Mutating a minibinder against a Rhizobium hemerythrin-like protein

A phenylalanine sits at the end of one of the target's helices, just ahead of a loop carrying proline, cysteine and histidine. It is the landmark of this site on a hemerythrin-like domain-containing protein from Rhizobium, where a 71-residue minibinder is modelled.

Target sequence: MDMIATQPPLAELEEKYRELASWCDVMQALADFLPCHIDAQVSDNIRANLVALVDRIHGLEEAFLFPAIAGCYGCETAAEIAIERRRKDRQHDRDATQNLVNIFHDLQSNSSELRSETIAYTLRSLAQRMRRHIAAESELLNLLRRKAA

Starting binder: SKKRLKEVIKRIKEAIKNGIDFLQALDFVMEIAEILREEGKEPELFNGMVRILLGAPGKDYDDIDFDKYLN

Modelled complex:
């Protein structure tokens, strides 16, 4: 109950947002250098780290960020709508992560159904969407920090 | 230029020796990507660096032939 007052979880969330932004940059670089050969070890390592990152972000948001949002609203219904919108955004990020995993699996084989141009577009679109979600949540964290000051 | 690549590779080797973490690895991938964009270098070098930085856990990097990519 008192973990919000210490703010280690919000500091961790900020660090995880920076890590996800770095991933967005790497996805764009991968798109720039297609066709590229991504072997199974690289694909597995990226999948494990990216999935874990998105899951950890969502967990920190549910446990610490969303309750702080609820405390900022004067109307419980407005707070619920804002939180549900963010849950949907996070679900889209989870779906995008699975799409990326499928893309890397296709890049391991010569039997890929996707062309390099389609893969590049998908990587850039995933990166852009995730970056927009990070920016929205970073703005919210900044507002919460100002309120606490 | 070859000089920029050699300098970054030297820093990568030192970071790996000192226990590179995943975020550092992502930053180095981006440094390599930027140099390659400016010089027009090909996906093979980028793929090699991605494999070293993101995919080869516990690999002995002394066995990696960086000269293959610089010459």
């Amino acid at each position: 109950m008192d973990m919000i007052a210490t703010q280690p979880p919000l500091a961790e969330l900020e660090e995880k947002y920076r890590e996800l932004a770095s991933w967005c940059d790497v996805m764009q670089a991968l798109a720039d250098f297609l066709p590229c050969h991504i072997d199974a070890q690289v694909s597995d390592n990226i999948r494990a780290n990216l999935v874990a990152l998105v899951d950890r972000i969502h967990g920190l948001e549910e446990a610490f960020l969303f309750p702080a949002i609820a405390g900022c609203y004067g109307c419980e219904t407005a707070a619920e709508i804002a939180i549900e919108r963010r849950r949907k955004d996070r679900q889209h990020d989870r779906d995008a992560t699975q799409n990326l995993v499928n893309i890397f699996h296709d890049l391991q084989s010569n039997s890929s159904e996707l062309r390099s141009e389609t893969i590049a577009y998908t990587l850039r679109s995933l990166a852009q969407r995730m970056r927009r979600h990070i920016a929205a949540e970073s703005e919210l964290l900044n507002l919460l920090r100002r309120k606490a000051a | 230029s070859k000089k920029r690549l050699k300098e970054v590779i030297k820093r990568i080797k030192e970071a790996i020796k000192n226990g590179i973490d995943f975020l550092q690895a992502l930053d180095f991938v981006m440094e390599i990507a930027e140099i390659l964009r400016e010089e027009g270098k090909e996906p093979e070098l980028f793929n090699g660096m991605v494999r070293i930085l993101l995919g080869a856990p516990g690999k002995d990097y002394d066995d990696i032939d960086f000269d293959k990519y610089l010459n």

All structures and effects here come from computation, not experiment. Every mutation is in the binder, and each mutant is built on and compared with the working design, the best one so far.

1. Q: Binder Phe46, in helix 3, packs against target Ala29, Leu30 and Phe33. True or false: F46L strengthens predicted binding. A: False; it gets much weaker. The mutant cannot be placed reliably on the target. Leucine is still hydrophobic, so this patch probably needs the size or flat face of the ring.

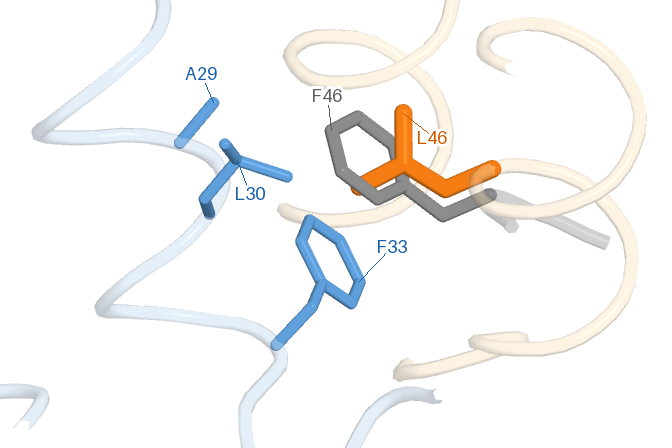
F46L beside target Ala29, Leu30 and Phe33, with the old side chain gray, the new one orange and target residues blue. Each close-up shows one of several predicted models, with close polar atoms joined by dashes; some don't hold up in repeat predictions, and the text doesn't count them.

2. Q: In helix 2, binder Leu23 touches target Glu19, and Leu26 touches target Ser22, Trp23 and Val26. In helix 3, Arg51 forms a salt bridge with target Asp39 and rests on Val42, while Leu54 makes a backbone hydrogen bond to target Asn45. Is L23K/L26I/R51K/L54D predicted to bind worse than the working design? A: Yes, it is worse, and its placement is uncertain. Trading two leucines for charged residues may cost packing, but no single mutation can be blamed.

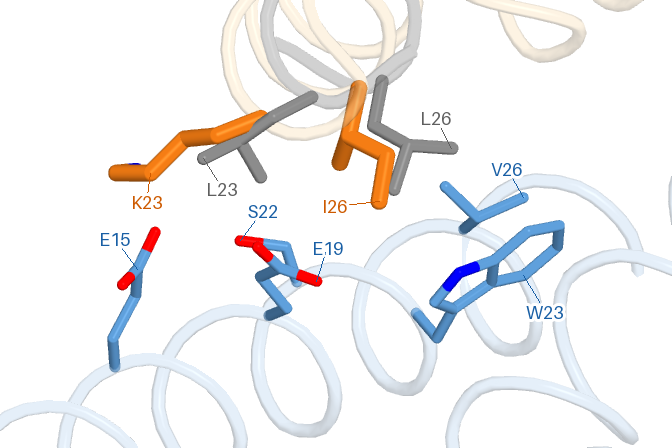
L26I and L23K beside target Glu15, Glu19, Ser22, Trp23 and Val26.

3. Q: Binder Leu36, in helix 2, leans on target Phe33. Before ordering L36F, should I expect better or worse binding? A: Neither; the prediction is about the same. The new ring also packs on target Phe33, suggesting that either large hydrophobic side chain can cover it.

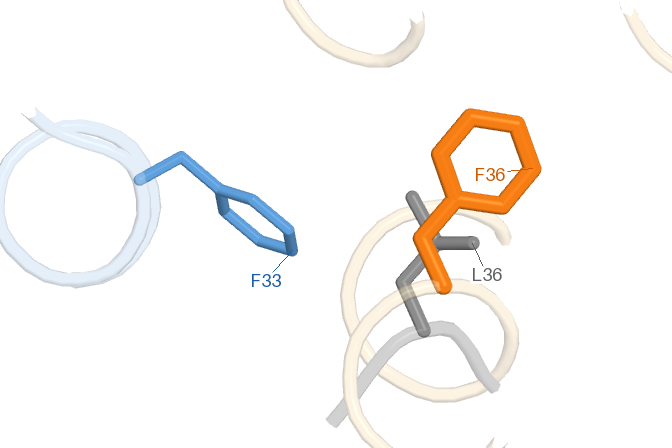
L36F beside target Phe33.

4. Q: Binder Gly55, in helix 3, only grazes target Gln41, Val42 and Asn45. Quick check on G55R: predicted gain, loss or wash? A: Loss. The arginine makes a backbone hydrogen bond to target Asn45, but that probably does not repay fitting a long, charged side chain where there was none.

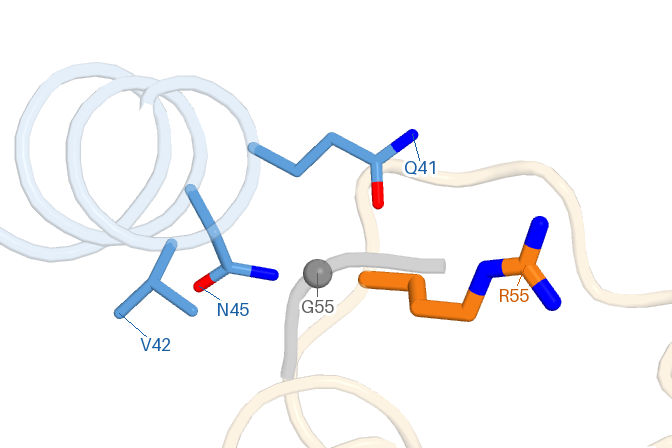
G55R beside target Gln41, Val42 and Asn45.

5. Q: Binder Phe22 packs on target Trp23 and Asn49, and binder Met30 on target Asp25, Val26 and Ala29. Binder Pro43 brushes target Phe33 and Pro35, while Phe46 covers target Ala29, Leu30 and Phe33. True or false: F22L/M30A/P43A/F46L strengthens predicted binding. A: False; it gets weaker, and no dependable binding geometry emerges. All four side chains shrink, presumably removing hydrophobic contact. F46L could suffice to explain the loss, although it does more harm alone.

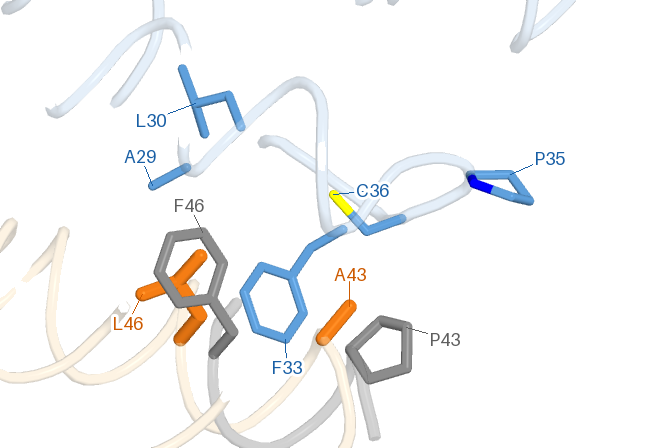
F46L and P43A beside target Ala29, Leu30, Phe33, Pro35 and Cys36.

6. Q: Binder Leu26 lies against target Ser22, Trp23 and Val26. Is L26Y a worse binder in the prediction? A: Yes, far worse. The model no longer settles on an arrangement. A rigid tyrosine ring is probably too bulky for this spot against the target helix.

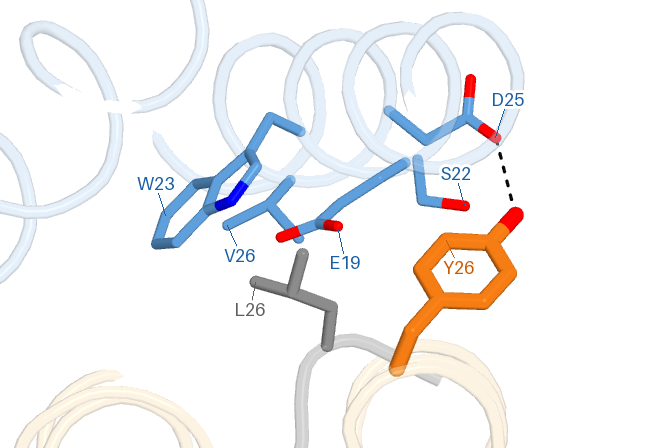
L26Y beside target Glu19, Ser22, Trp23, Asp25 and Val26.

7. Q: Binder Leu54 makes a backbone hydrogen bond to target Asn45. If I order L54R, should I expect better or worse binding? A: Worse; predicted binding drops sharply, and the binder's position becomes unclear. A backbone bond needs no particular side chain, so the trouble may be burying a charge in place of leucine.

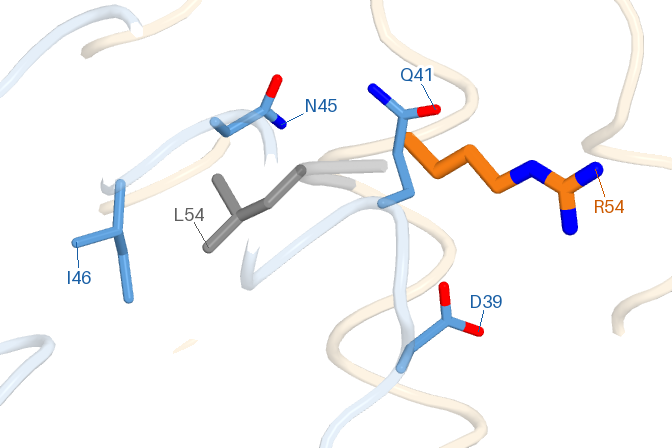
L54R beside target Asp39, Gln41, Asn45 and Ile46.

8. Q: Binder Asn47, in helix 3, touches target Cys36. Is N47M a predicted gain, loss or wash? A: Gain. Methionine keeps that contact and also reaches target Leu30 and Ile38. A long, flexible, nonpolar side chain likely suits this greasy patch better than a short amide. N47M joins the working design.

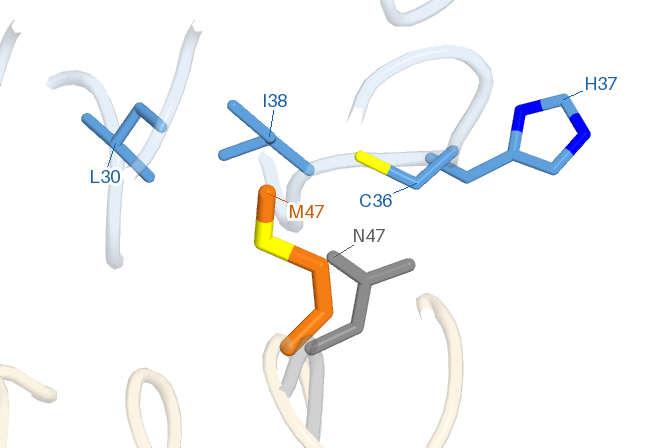
N47M beside target Leu30, Cys36, His37 and Ile38.

9. Q: Binder Glu42, in a loop, has only a glancing contact with target Phe33. True or false: E42Y strengthens predicted binding. A: False; it gets weaker. Tyrosine likewise only skims that ring, and the contacts do not explain the loss.

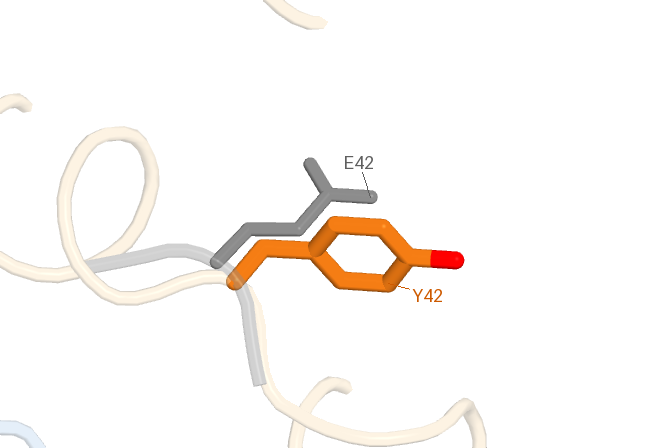
E42Y, with no target residue close enough to be drawn.

10. Q: Binder Val29, in helix 2, packs on target Val26. Is V29I predicted to bind worse than the working design? A: No, it is better. Isoleucine keeps the contact, and binder Pro43, Arg51 and Leu54 gain packing on target Cys36, Gln41 and Asn45, respectively. One extra carbon may improve the fit enough to seat helix 3 more closely. V29I is carried forward.

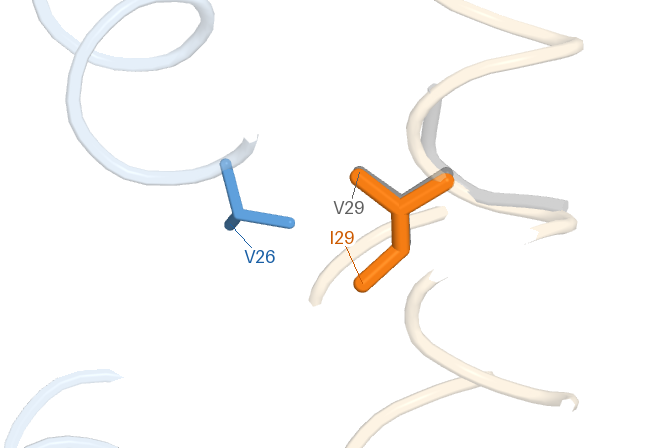
V29I beside target Val26.

11. Q: Binder Leu23 rests on target Glu19. I'm considering ordering L23F; is it expected to bind better or worse? A: Worse; predicted binding drops. Phenylalanine touches the same glutamate and finds no new partner. A rigid ring may fit this polar edge poorly.

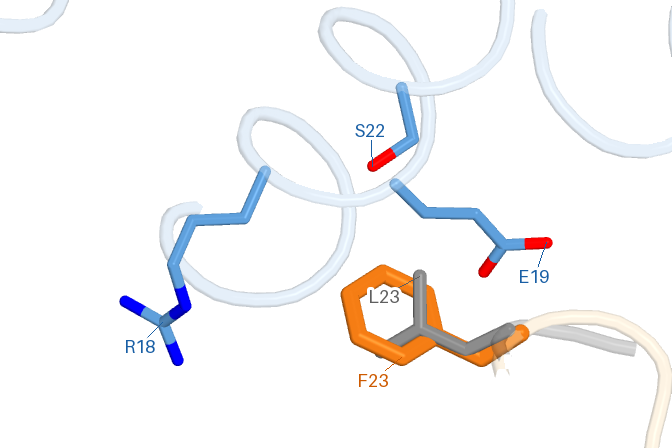
L23F beside target Arg18, Glu19 and Ser22.

12. Q: Binder Ile29 sits against target Val26. Quick check on I29M: predicted gain, loss or wash? A: Loss. Methionine still touches the valine, but binder Pro43 loses its packing on target Cys36. Since isoleucine beats both valine and methionine, the position seems to reward a branched shape of just the right size.

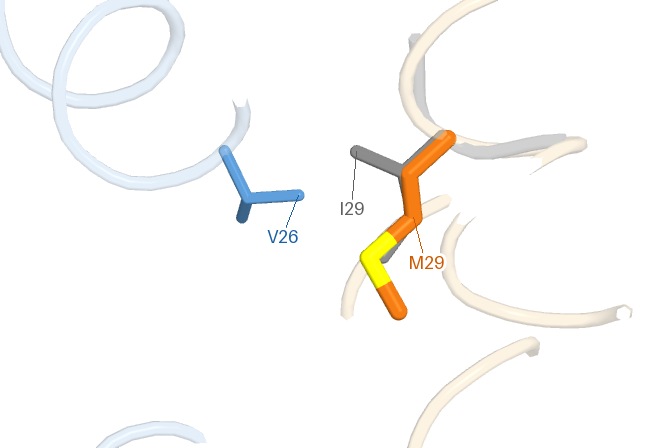
I29M beside target Val26.

13. Q: Binder Arg51 now has a salt bridge with target Asp39, hydrogen bonds to Gln41, and packing on Gln41 and Val42. True or false: R51I strengthens predicted binding. A: False; it is essentially unchanged. Isoleucine gives up the polar bonds but packs on all three target residues. The salt bridge appears dispensable, perhaps because exposed charges interact nearly as well with water. Arginine stays in the working design.

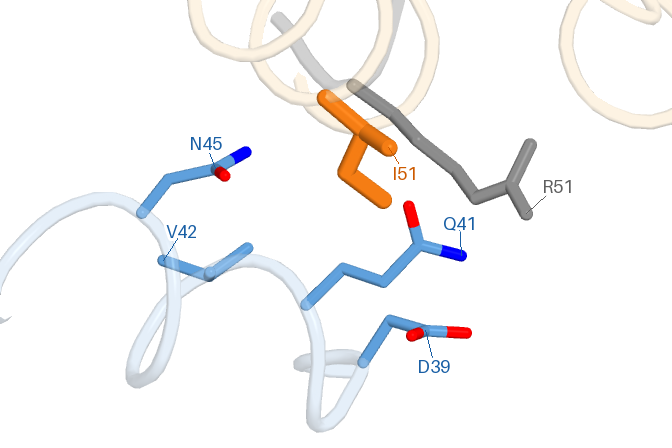
R51I beside target Asp39, Gln41, Val42 and Asn45.

14. Q: Binder Asp27 and Tyr61 lightly touch target Ser22 and Gln41, respectively. Binder Met30 packs on target Asp25, Val26 and Ala29, and Phe46 on target Ala29, Leu30 and Phe33. Is D27N/M30E/F46W/Y61W predicted to bind worse? A: Yes, far worse, with no trustworthy model of the complex. Glutamate may be repelled by target Asp25, and tryptophan may overfill position 46, but these effects cannot be separated.

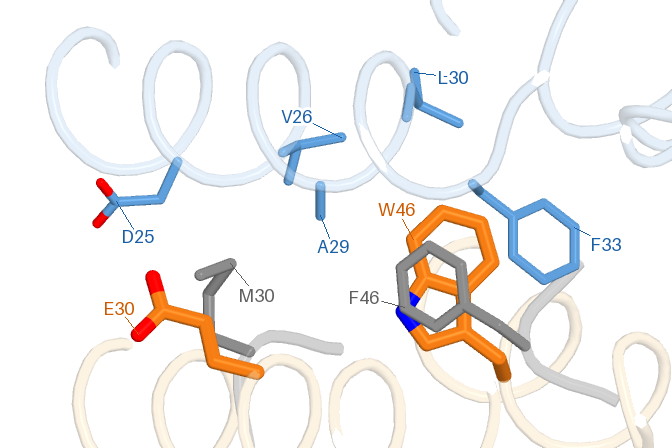
F46W and M30E beside target Asp25, Val26, Ala29, Leu30 and Phe33.

15. Q: Binder Leu23 still contacts target Glu19. Would an order of L23M be expected to bind better or worse? A: Neither; it is predicted to be about the same. Methionine keeps the contact, and its flexible chain probably adapts where the phenylalanine ring does not. Leucine stays.

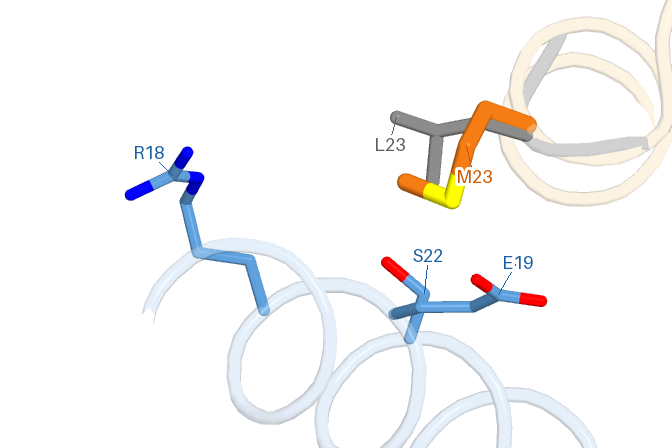
L23M beside target Arg18, Glu19 and Ser22.

16. Q: Binder Leu36 packs on target Phe33. Is L36A a predicted gain, loss or wash? A: Loss. Alanine still touches the ring, but a lone methyl group presumably covers less of it than leucine or phenylalanine does.

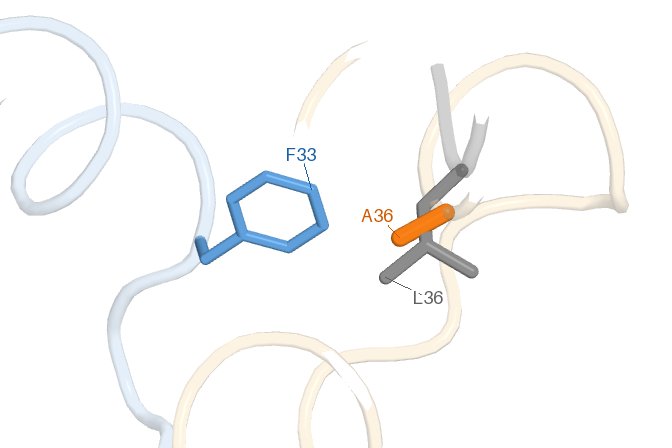
L36A beside target Phe33.

17. Q: Take the same binder Leu36, against target Phe33. True or false: L36T strengthens predicted binding. A: False; it gets much weaker. Threonine touches the ring, and binder Pro43 and Arg51 gain packing on target Phe33 and Asp39, respectively. However, binder Lys41 loses both its packing on target Phe33 and its hydrogen bond to the backbone of target Asp32. Threonine is polar and less comfortable in a helix than alanine, so it may disturb the neighbouring binder loop.

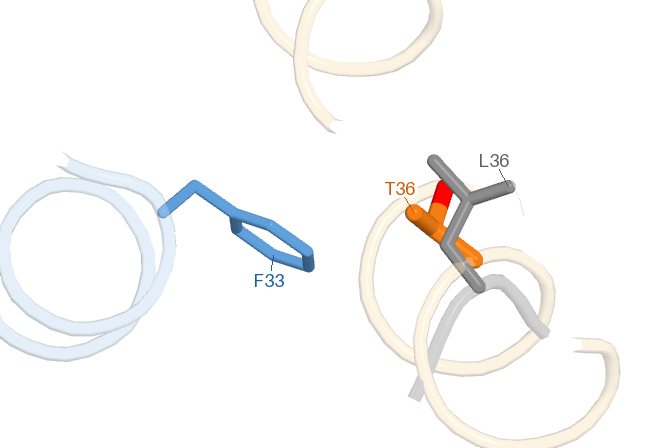
L36T beside target Phe33.

18. Q: Binder Leu26 packs on target Ser22, Trp23 and Val26, and Glu42 grazes target Phe33. Binder Arg51 engages target Asp39, Gln41 and Val42, while Asp60, in a loop, has no lasting target contact. Is L26A/E42Y/R51A/D60N predicted to bind worse than the working design? A: No, it is better, and all four mutations are kept. Binder Ala26 only brushes target Ser22 and Val26, and Ala51 packs on target Asp39 with a backbone hydrogen bond to Gln41. Neither Tyr42 nor Asn60 holds a contact. Binder Phe22 gains target Ser22 but loses Asn49, binder Met30 loses target Val26, and binder Ala33 and Pro43 both gain target Phe33. Smaller side chains may let the helices settle closer, but no single mutation can take the credit, and E42Y alone is a loss in an earlier design.

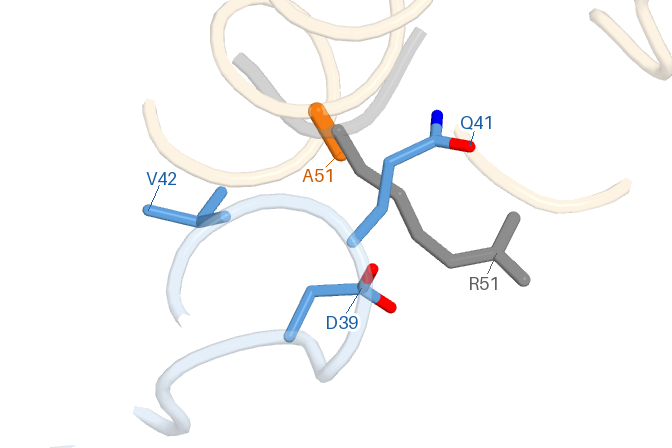
R51A beside target Asp39, Gln41 and Val42.

The best design overall is this last mutant, which differs from the start by L26A/V29I/E42Y/N47M/R51A/D60N. It is predicted to bind far better than the starting binder, and its interface is modelled with confidence.

Final binder: SKKRLKEVIKRIKEAIKNGIDFLQAADFIMEIAEILREEGKYPELFMGMVAILLGAPGKNYDDIDFDKYLN

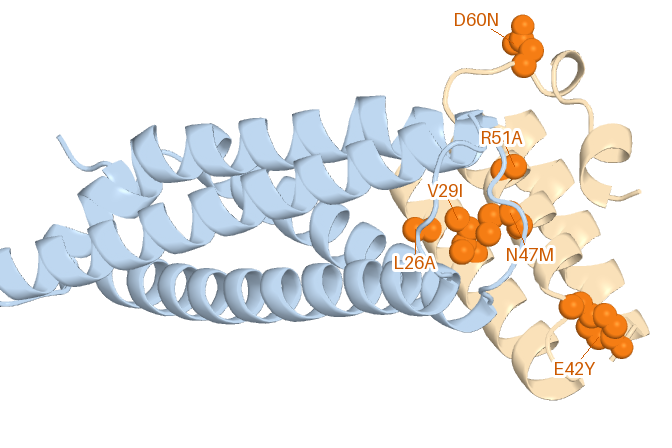
The whole final complex, with the target pale blue, the binder pale orange and the side chains that differ from the start as orange spheres.

The predictions favor well-fitted hydrophobic packing around target Phe33, Leu30 and Val26. That means phenylalanine at binder position 46, leucine or phenylalanine at 36, methionine at 47 to reach target Leu30, Cys36 and Ile38, and isoleucine at 29. Leucine is favored at 54, where it ends up against target Trp23, Val42 and Asn45, and leucine or methionine serves at 23. Binder Phe22 and Met30 also pack on the target, though neither is tested alone.

Polar contacts line the rim, including binder Arg37 with target Asp32, but the salt bridge from position 51 appears optional. Alanine at 26 and 51 is favored as part of a combination. The predictions argue against leucine at 46, small or polar residues at 36, tyrosine at 26, phenylalanine at 23, methionine at 29, and arginine at 54 or 55.